The target is a protein-tyrosine-phosphatase from an Acidobacteriota bacterium, a member of a broad class of enzymes that remove phosphate from tyrosine; the sequence shown may be one domain of it. The binder is a nanobody, the single-domain antibody fragment that grips its target mainly through three loops, CDR1, CDR2 and CDR3. Residues are numbered sequentially along each chain as shown.

Target sequence: MSKKSVLFVCTGNICRSPSAEGIFRHMVRERGIDSQFQIDSAGLHAYHVGEKPDPRSSREAKKHGVDLSGQRARQLRREDFQMFDCILAMDYGHLEDMKAMAPDEYKSKIKLFLEPIRNEVMLSEVPDPYYGGRDGFKKVFNLIERGCEAWLTRWNEENAVV

Starting design: QVQLQESGGGLVQAGGSLRLSCAASGGIDSSYFMAWFRQAPGKAREFAAGIGPVFKSTDYEDSVKGRFTISRDNAKNTMYLQMNSLKPEDTAVYYCAATLSYDFDIIRAQLGINYWGKGTQVTVSS

Predicted starting complex, target first:
Amino acid sequence: MSKKSVLFVCTGNICRSPSAEGIFRHMVRERGIDSQFQIDSAGLHAYHVGEKPDPRSSREAKKHGVDLSGQRARQLRREDFQMFDCILAMDYGHLEDMKAMAPDEYKSKIKLFLEPIRNEVMLSEVPDPYYGGRDGFKKVFNLIERGCEAWLTRWNEENAVV
Amino acid sequence: QVQLQESGGGLVQAGGSLRLSCAASGGIDSSYFMAWFRQAPGKAREFAAGIGPVFKSTDYEDSVKGRFTISRDNAKNTMYLQMNSLKPEDTAVYYCAATLSYDFDIIRAQLGINYWGKGTQVTVSS
């Protein structure tokens, strides 16, 4: 049975992309379809490599039964562009940087995370929650929930042809 | 046709309880954030409580926190508001709302609400 491989990418792999990985994994497990997906996250910058997710992101996720504690930050590798079917950038900076790195044949895999819902939520980018005040992590969690659900719906519709 | 149908309103004595329901149909599915608003006589409509679709993240207006509990049953596409320890100042028309938004600050401001119910009257007598 072939899997859909998905990589979530932000700058440091400690806030936005680990939350997206954890939320998406939780959603597919709750639906009993986790065997259909290979899910990972990475960062463009190496500064946080080996670190746990930001404690504020982990606390917000934990409120909803989403466990990020097993994740460790890693840097995006050139091999990721071949290995993953879909590579989701949390913001335009991530998108542009990855397109500059990727071989031409893999550039079509790189998409903006909010692309399926940007007109509904009136945002094209997932904000960095570090600067979002007290409610920034809650808002970002809710936004990532919407984005993950939209991608899952899209991929389930594509796979239903089989 | 898309509809939000409230029920469960009525007359209750102070200190009593009521449970409101809002059944969603048509194009409103379980992926929508949903909320209860209320409008007391002579006042602007205000947010009471809201709930997210999958993780059921909640938000409450301060005056109802601890007394009201919002919940949802996605299989029935229905949202509930359990109202306990009711006070005369809780007297209002209660409206169900559904939105594709995710940000409770925007929802509280009544921005980006896609659908509104017709409302149900709650009257709390002293």
């Amino acid at each position: 049975m072939s899997k859909k491989s998905v990589l979530f990418v932000c700058t440091g792999n400690i806030c936005r992309s680990p939350s997206a990985e954890g939320i998406f994994r939780h959603m597919v497990r709750e639906r009993g379809i986790d065997s259909q997906f290979q899910i990972d996250s990475a960062g463009l910058h190496a500064y946080h490599v080996g670190e746990k997710p930001d404690p504020r992101s982990s606390r917000e996720a934990k409120k909803h039964g989403v466990d990020l504690s097993g994740q460790r930050a890693r840097q995006l590798r050139r091999e990721d562009f071949q290995m993953f079917d879909c590579i989701l950038a949390m913001d335009y900076g991530h998108l542009e940087d990855m397109k500059a790195m990727a071989p031409d044949e893999y550039k079509s895999k790189i998409k903006l995370f909010l692309e399926p819902i940007r007109n509904e939520v009136m945002l094209s980018e997932v904000p960095d929650p570090y600067y979002g005040g007290r409610d920034g992590f809650k808002k970002v969690f809710n936004l990532i929930e919407r984005g993950c659900e939209a991608w899952l719906t899209r991929w389930n519709e594509e796979n239903a042809v089989v | 046709q898309v509809q939000l149908q409230e029920s469960g309103g009525g007359l209750v004595q102070a200190g009593g309880s009521l449970r409101l329901s809002c059944a969603a149909s048509g194009g409103i599915d379980s992926s929508y954030f949903m909320a209860w608003f209320r409008q007391a006589p002579g006042k602007a409509r205000e947010f009471a409580a809201g709930i997210g679709p999958v993780f059921k993240s909640t938000d409450y207006e301060d005056s109802v926190k601890g007394r009201f509990t919002i919940s949802r049953d996605n299989a029935k596409n229905t949202m509930y508001l359990q109202m306990n320890s009711l006070k005369p100042e809780d007297t209002a028309v209660y409206y169900c709302a559904a939105t594709l938004s995710y940000d409770f600050d925007i929802i509280r401001a009544q921005l980006g609400i896609n659908y509104w119910g017709k409302g149900t009257q709650v009257t709390v007598s002293s």

Structures and outcomes alike are computed, not measured: each effect on binding reflects how a structure prediction model rates the interface.

In the starting design, all three loops meet a mostly helical face of the target. In CDR1, the binder's F33 rests on the target's N142 and R146. In CDR2, P53 and V54 lie along E145, V54 also reaches M27, and F55 enters a pocket lined by I23, H26, M27, H64, V66, F141 and E145. In CDR3, L100 sits by E120, Y102 covers a patch that includes V121, L123 and L143, F104 leans on K138, and D103 and D105 form salt bridges with K139. D105 also lies near the target's D135, a like charge. Each variant below is built on the incumbent, the best design so far, and its substitution is carried forward only if the variant is predicted to bind better.

The first variant is S30R, in CDR1. In the incumbent, S30 has no steady contact with the target. The substitution is computed to be strongly favorable, and R30 joins the incumbent. The new side chain forms a salt bridge with the target's E149, which probably outweighs having the like-charged R31 nearby. Around it, the backbone of S31 gains a hydrogen bond to R146, while the backbone of F55 loses one to E145.

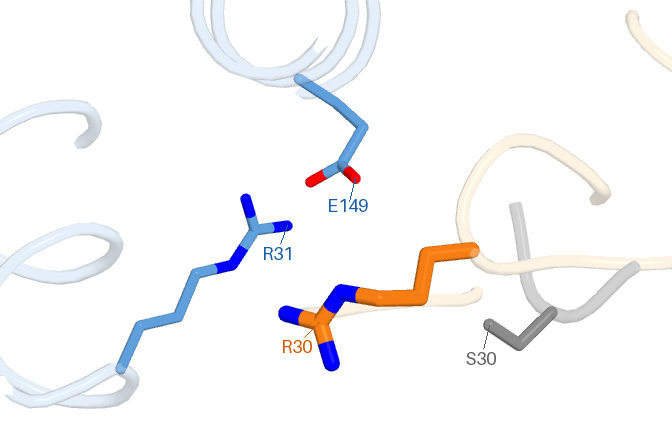
S30R beside the target's R31 and E149, with the old side chain gray, the new one orange and the target's residues blue. Each close-up shows one of several predicted models, with close polar atoms joined by dashes; the discussion ignores those that don't recur across predictions.

Next comes F33Q, also in CDR1. F33 lays its aromatic ring against the target's N142 and R146. Swapping it for glutamine is computed to be strongly unfavorable, so F33 stays. The model finds no placement for this variant that it trusts, which leaves no new contacts to read. A likely reason is that glutamine gives up a greasy aromatic surface for a polar chain.

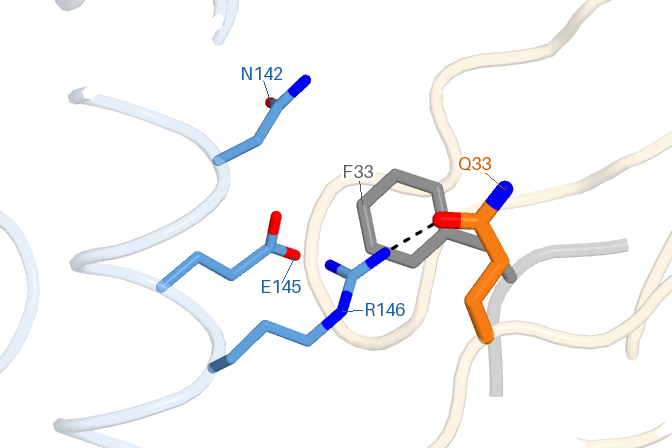
F33Q, with the target's N142, E145 and R146.

The third variant, V54H, moves to CDR2. V54 touches the target's M27 and E145, and its backbone hydrogen-bonds to E145. Histidine here is computed to be unfavorable, and the incumbent stands. Yet H54 keeps all of those contacts, and the backbone of F55 even gains a hydrogen bond to E145. The contacts therefore don't explain the result; the larger, more polar side chain may simply suit this spot less well than compact valine.

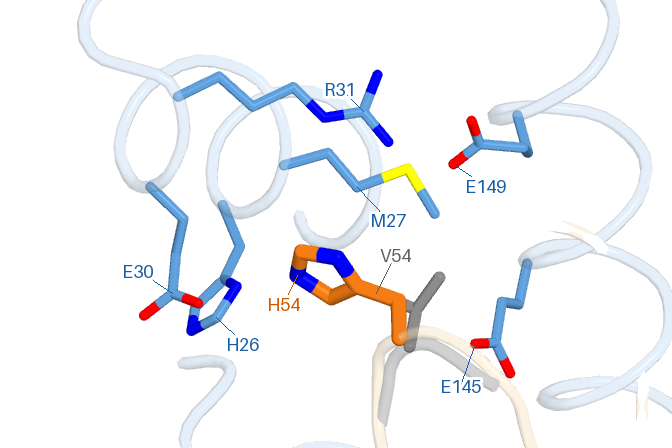
V54H among the target's H26, M27, E30, R31, E145 and E149.

S57N changes another CDR2 residue. S57 is small and makes only glancing contact with the target's H64, K138 and N142. Asparagine is also polar, but larger. The model computes this substitution to be strongly unfavorable, and serine remains. With no reliable pose to inspect, the cause stays open, though the extra size may be hard to fit.

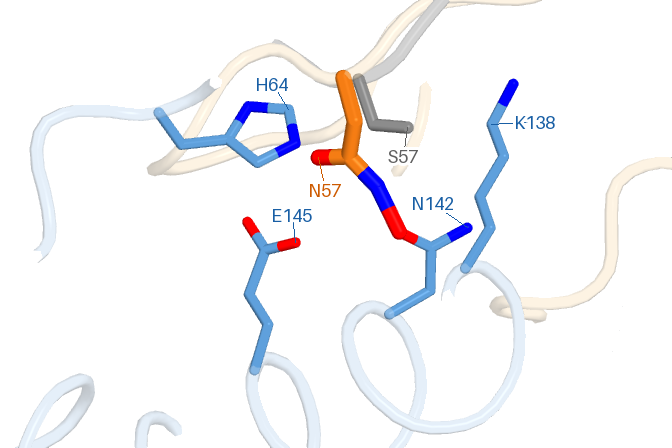
S57N near the target's H64, K138, N142 and E145.

S57P tests the same position with a different kind of residue. Proline replaces the serine's small polar group with a rigid, nonpolar ring, at a place where S57 only grazes H64, K138 and N142. This too is computed to be strongly unfavorable, and the incumbent is unchanged. Again the predicted pose is too uncertain to interpret. Proline is bulkier than serine as well as stiffer, and either property could matter.

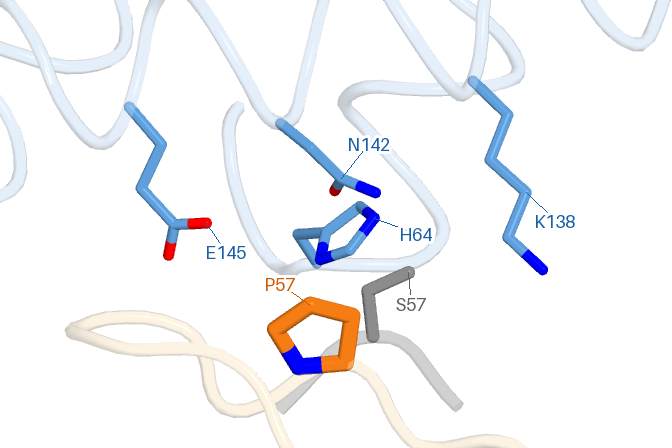
S57P near the target's H64, K138, N142 and E145.

F104M takes us to CDR3, where F104 lies against the target's K138. Methionine is still hydrophobic, but flexible and without a ring. The outcome is computed to be strongly unfavorable, so F104 is retained. No dependable contacts can be listed for M104. Perhaps the aromatic ring matters here, since a flat ring can sit well beside a lysine's long chain and positive charge.

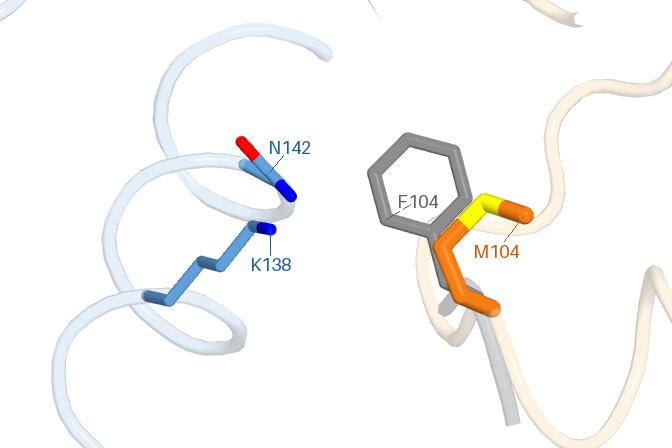
F104M with the target's K138 and N142.

With F55L, attention turns to the CDR2 residue in the pocket. F55 touches I23, H26, M27, H64, V66, F141 and E145 of the target, and in the incumbent its backbone hydrogen-bonds to H64. Leucine is hydrophobic too, but smaller. It is computed to be unfavorable, and phenylalanine stays. L55 still reaches I23, H64, F141 and E145, and its backbone bonds to both H64 and E145, but contact with H26, M27 and V66 is gone. The smaller side chain probably fills the pocket less completely.

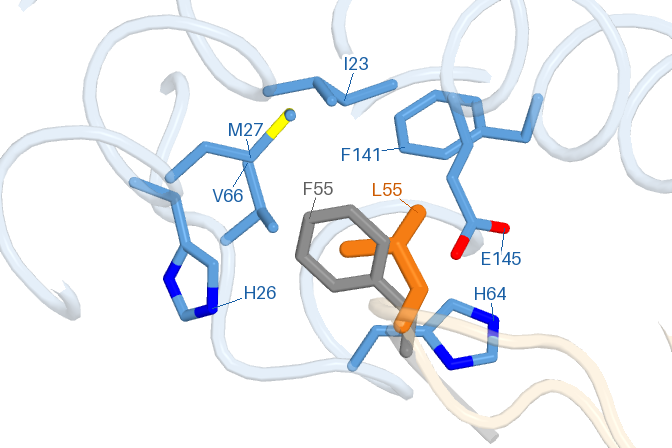
F55L in the pocket formed by the target's I23, H26, M27, H64, V66, F141 and E145.

V54R returns to the valine beside M27 and E145, whose backbone also hydrogen-bonds to E145. Arginine brings length and a positive charge to a neighborhood that holds the target's acidic E145 and E149, but also its basic R31. The computed effect is strongly unfavorable, and V54 is kept. The model does not settle on a pose it trusts, so whether R54 finds an acidic partner is unknown. As with histidine, a large polar group may fit poorly where valine is compact and nonpolar.

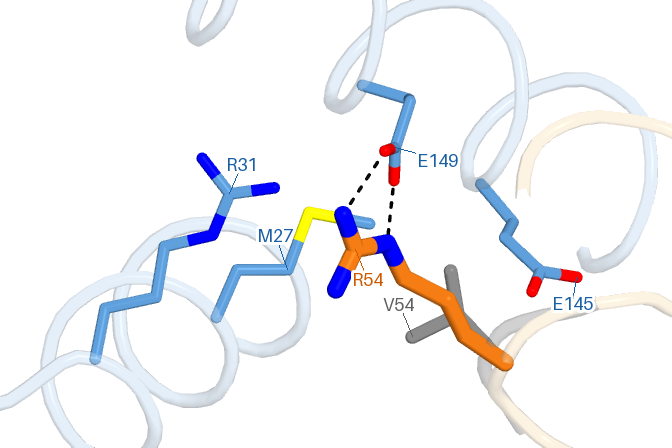
V54R with the target's M27, R31, E145 and E149.

F55V puts a still smaller hydrophobic residue in the pocket, where F55 touches I23, H26, M27, H64, V66, F141 and E145 and its backbone bonds to H64. This substitution is computed to be strongly unfavorable, and the incumbent holds. There is no trustworthy pose from which to read contacts. Size is the likeliest explanation: leucine, the larger of the two replacements, is predicted to cost less than valine.

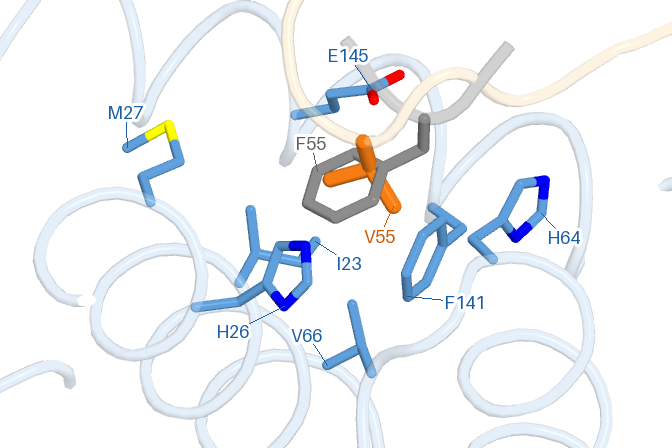
F55V with the target's I23, H26, M27, H64, V66, F141 and E145.

S57Q gives the CDR2 serine a longer polar side chain. S57 itself merely brushes H64, K138 and N142. The variant is computed to be unfavorable, and serine is kept. Here the pose can be read: Q57 rests on H64 and hydrogen-bonds to N142 and E145, while the backbone hydrogen bond of F55 shifts from H64 to E145. More contacts, then, do not guarantee a better prediction; the larger side chain may disturb its surroundings.

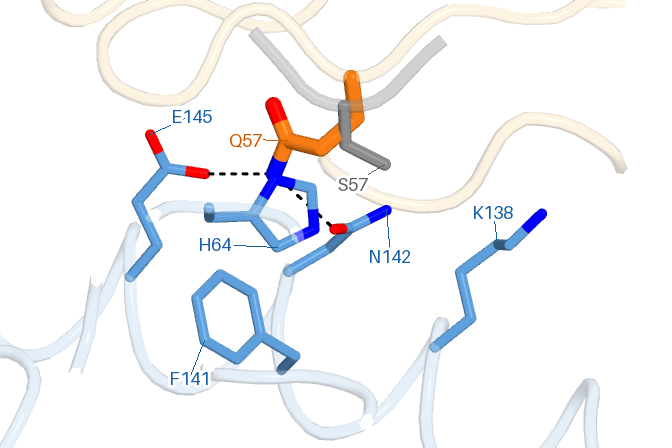
S57Q near the target's H64, K138, F141, N142 and E145.

D59Y lies at the edge of the CDR2 contact. D59 comes only marginally close to the target's K138, an oppositely charged residue. Replacing it with tyrosine is computed to be strongly unfavorable, so D59 remains. The new pose is not reliable enough to show what Y59 does. The loss of a negative charge near a lysine may contribute, but so slight a contact hardly explains so large an effect.

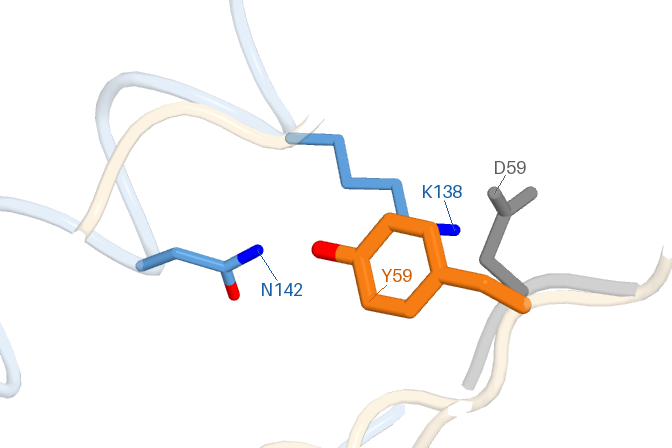
D59Y, laid onto the earlier design's pose, with the target's K138 and N142.

S57T is a modest change on paper: threonine keeps the hydroxyl of serine and adds a methyl group. S57 has only its light contact with H64, K138 and N142. On this incumbent, the substitution is computed to be strongly unfavorable, and it is not carried forward. The predicted placement is again too uncertain to yield contacts. The extra methyl is the only chemical difference, so added bulk is a reasonable suspect.

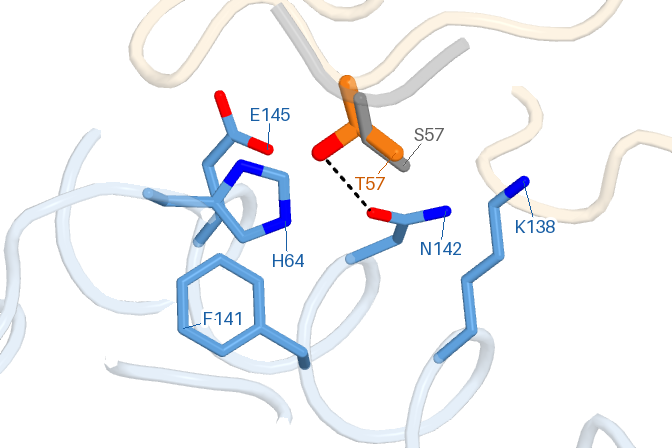
S57T near the target's H64, K138, F141, N142 and E145.

P53G alters the tip of CDR2. P53 sets its ring against the target's E145. Glycine has no side chain to offer, but makes the backbone much more flexible. The variant is computed to be favorable, and G53 becomes part of the incumbent alongside R30. The contact through proline's ring gives way to a backbone hydrogen bond from G53 to E145, and neighboring V54 now also reaches E149. A smaller, more flexible residue probably lets the loop settle better here.

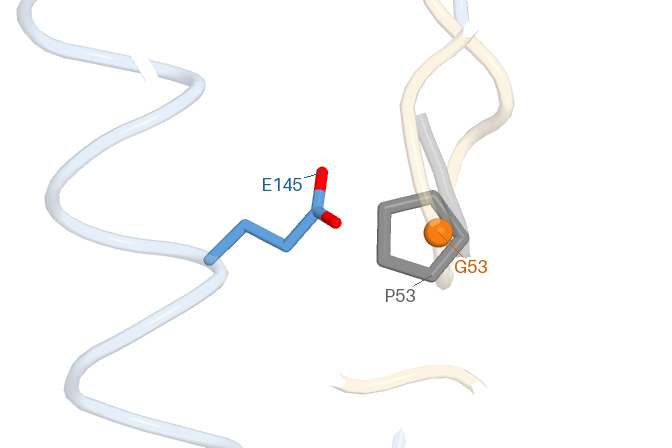
P53G beside the target's E145.

L100V, in CDR3, trims a hydrophobic side chain. In the new incumbent, L100 touches the target's E120 and R146, and its backbone hydrogen-bonds to R146. Valine is computed to be unfavorable, and leucine stays. V100 keeps its contact with E120 and the backbone bond to R146, but its side chain no longer rests on R146. Being shorter, it probably covers less of the target.

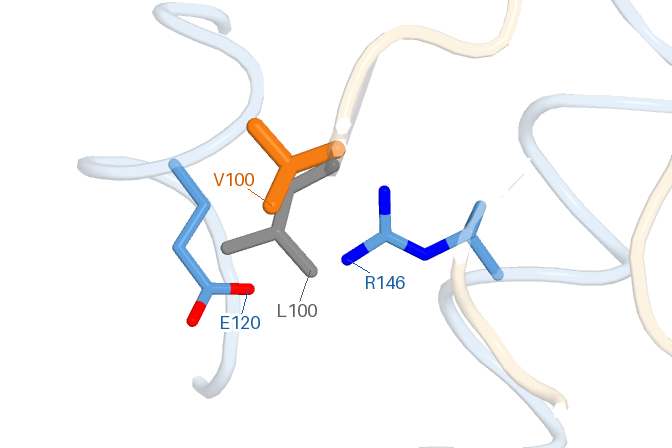
L100V with the target's E120 and R146.

F33Y goes back to CDR1 and adds a hydroxyl to the aromatic ring. F33 now lies against N142, E145 and R146. The model computes this substitution to be strongly unfavorable, and F33 is retained. Y33 hydrogen-bonds to E145 but otherwise keeps only its contact with N142. The backbone bond from G53 to E145 and the one from Y102 to N142 disappear, while F55 gains one to E145. The added polar group probably upsets a contact that suits plain phenylalanine.

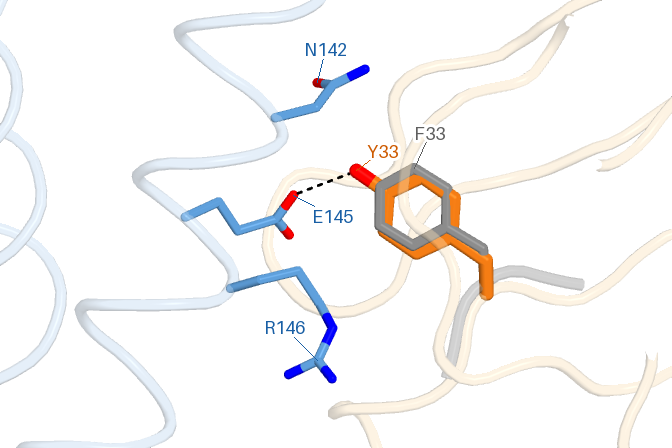
F33Y with the target's N142, E145 and R146.

S57T appears once more, now on an incumbent that carries G53 as well as R30. S57 still only skims H64, K138 and N142. The substitution is computed to be unfavorable, though less severely than before, and serine stays. This time the pose is readable: T57 hydrogen-bonds to H64 and N142 and rests on H64 and K138. These added contacts don't account for the outcome, though the extra bulk remains a possible cost.

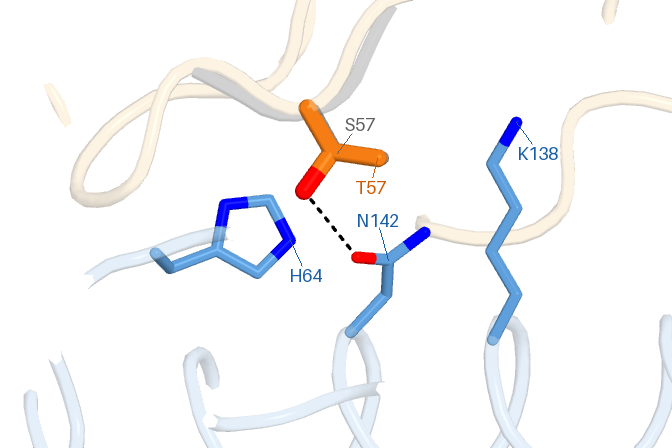
S57T near the target's H64, K138 and N142.

The overall best is therefore the starting design with S30R and P53G. It is predicted to bind far better than the start, with moderate confidence in its modeled interface.

Final design: QVQLQESGGGLVQAGGSLRLSCAASGGIDRSYFMAWFRQAPGKAREFAAGIGGVFKSTDYEDSVKGRFTISRDNAKNTMYLQMNSLKPEDTAVYYCAATLSYDFDIIRAQLGINYWGKGTQVTVSS

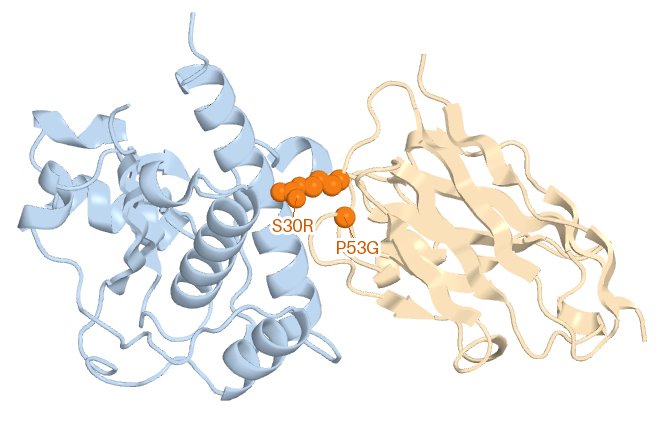
The whole final complex, with the target pale blue, the binder pale orange, and the side chains that differ from the start shown as orange spheres.

What does this target want from a binder? The predictions favor a large aromatic at position 55 to fill the pocket around I23, H26, M27, H64, V66 and F141; the smaller leucine and valine both lose ground. They favor plain phenylalanine at 33, where neither a polar chain nor an added hydroxyl is tolerated. Phenylalanine at 104 and leucine at 100 also look worth keeping, though each rests on a single substitution.

Charge should be matched to its surroundings. An arginine at 30 suits the acidic E149, and the aspartates at 103 and 105 suit K139, although those two are never varied, so their value is inferred from contacts alone. The same goes for Y102.

Around CDR2, the predictions favor compactness: glycine at 53, valine rather than histidine or arginine at 54, and serine at 57, where every larger residue tried is unfavorable. D59 is best left alone, for reasons that remain unclear. The things to avoid are shrinking the hydrophobic anchors, adding polar groups to them, and crowding the small positions of CDR2 merely to gain another hydrogen bond.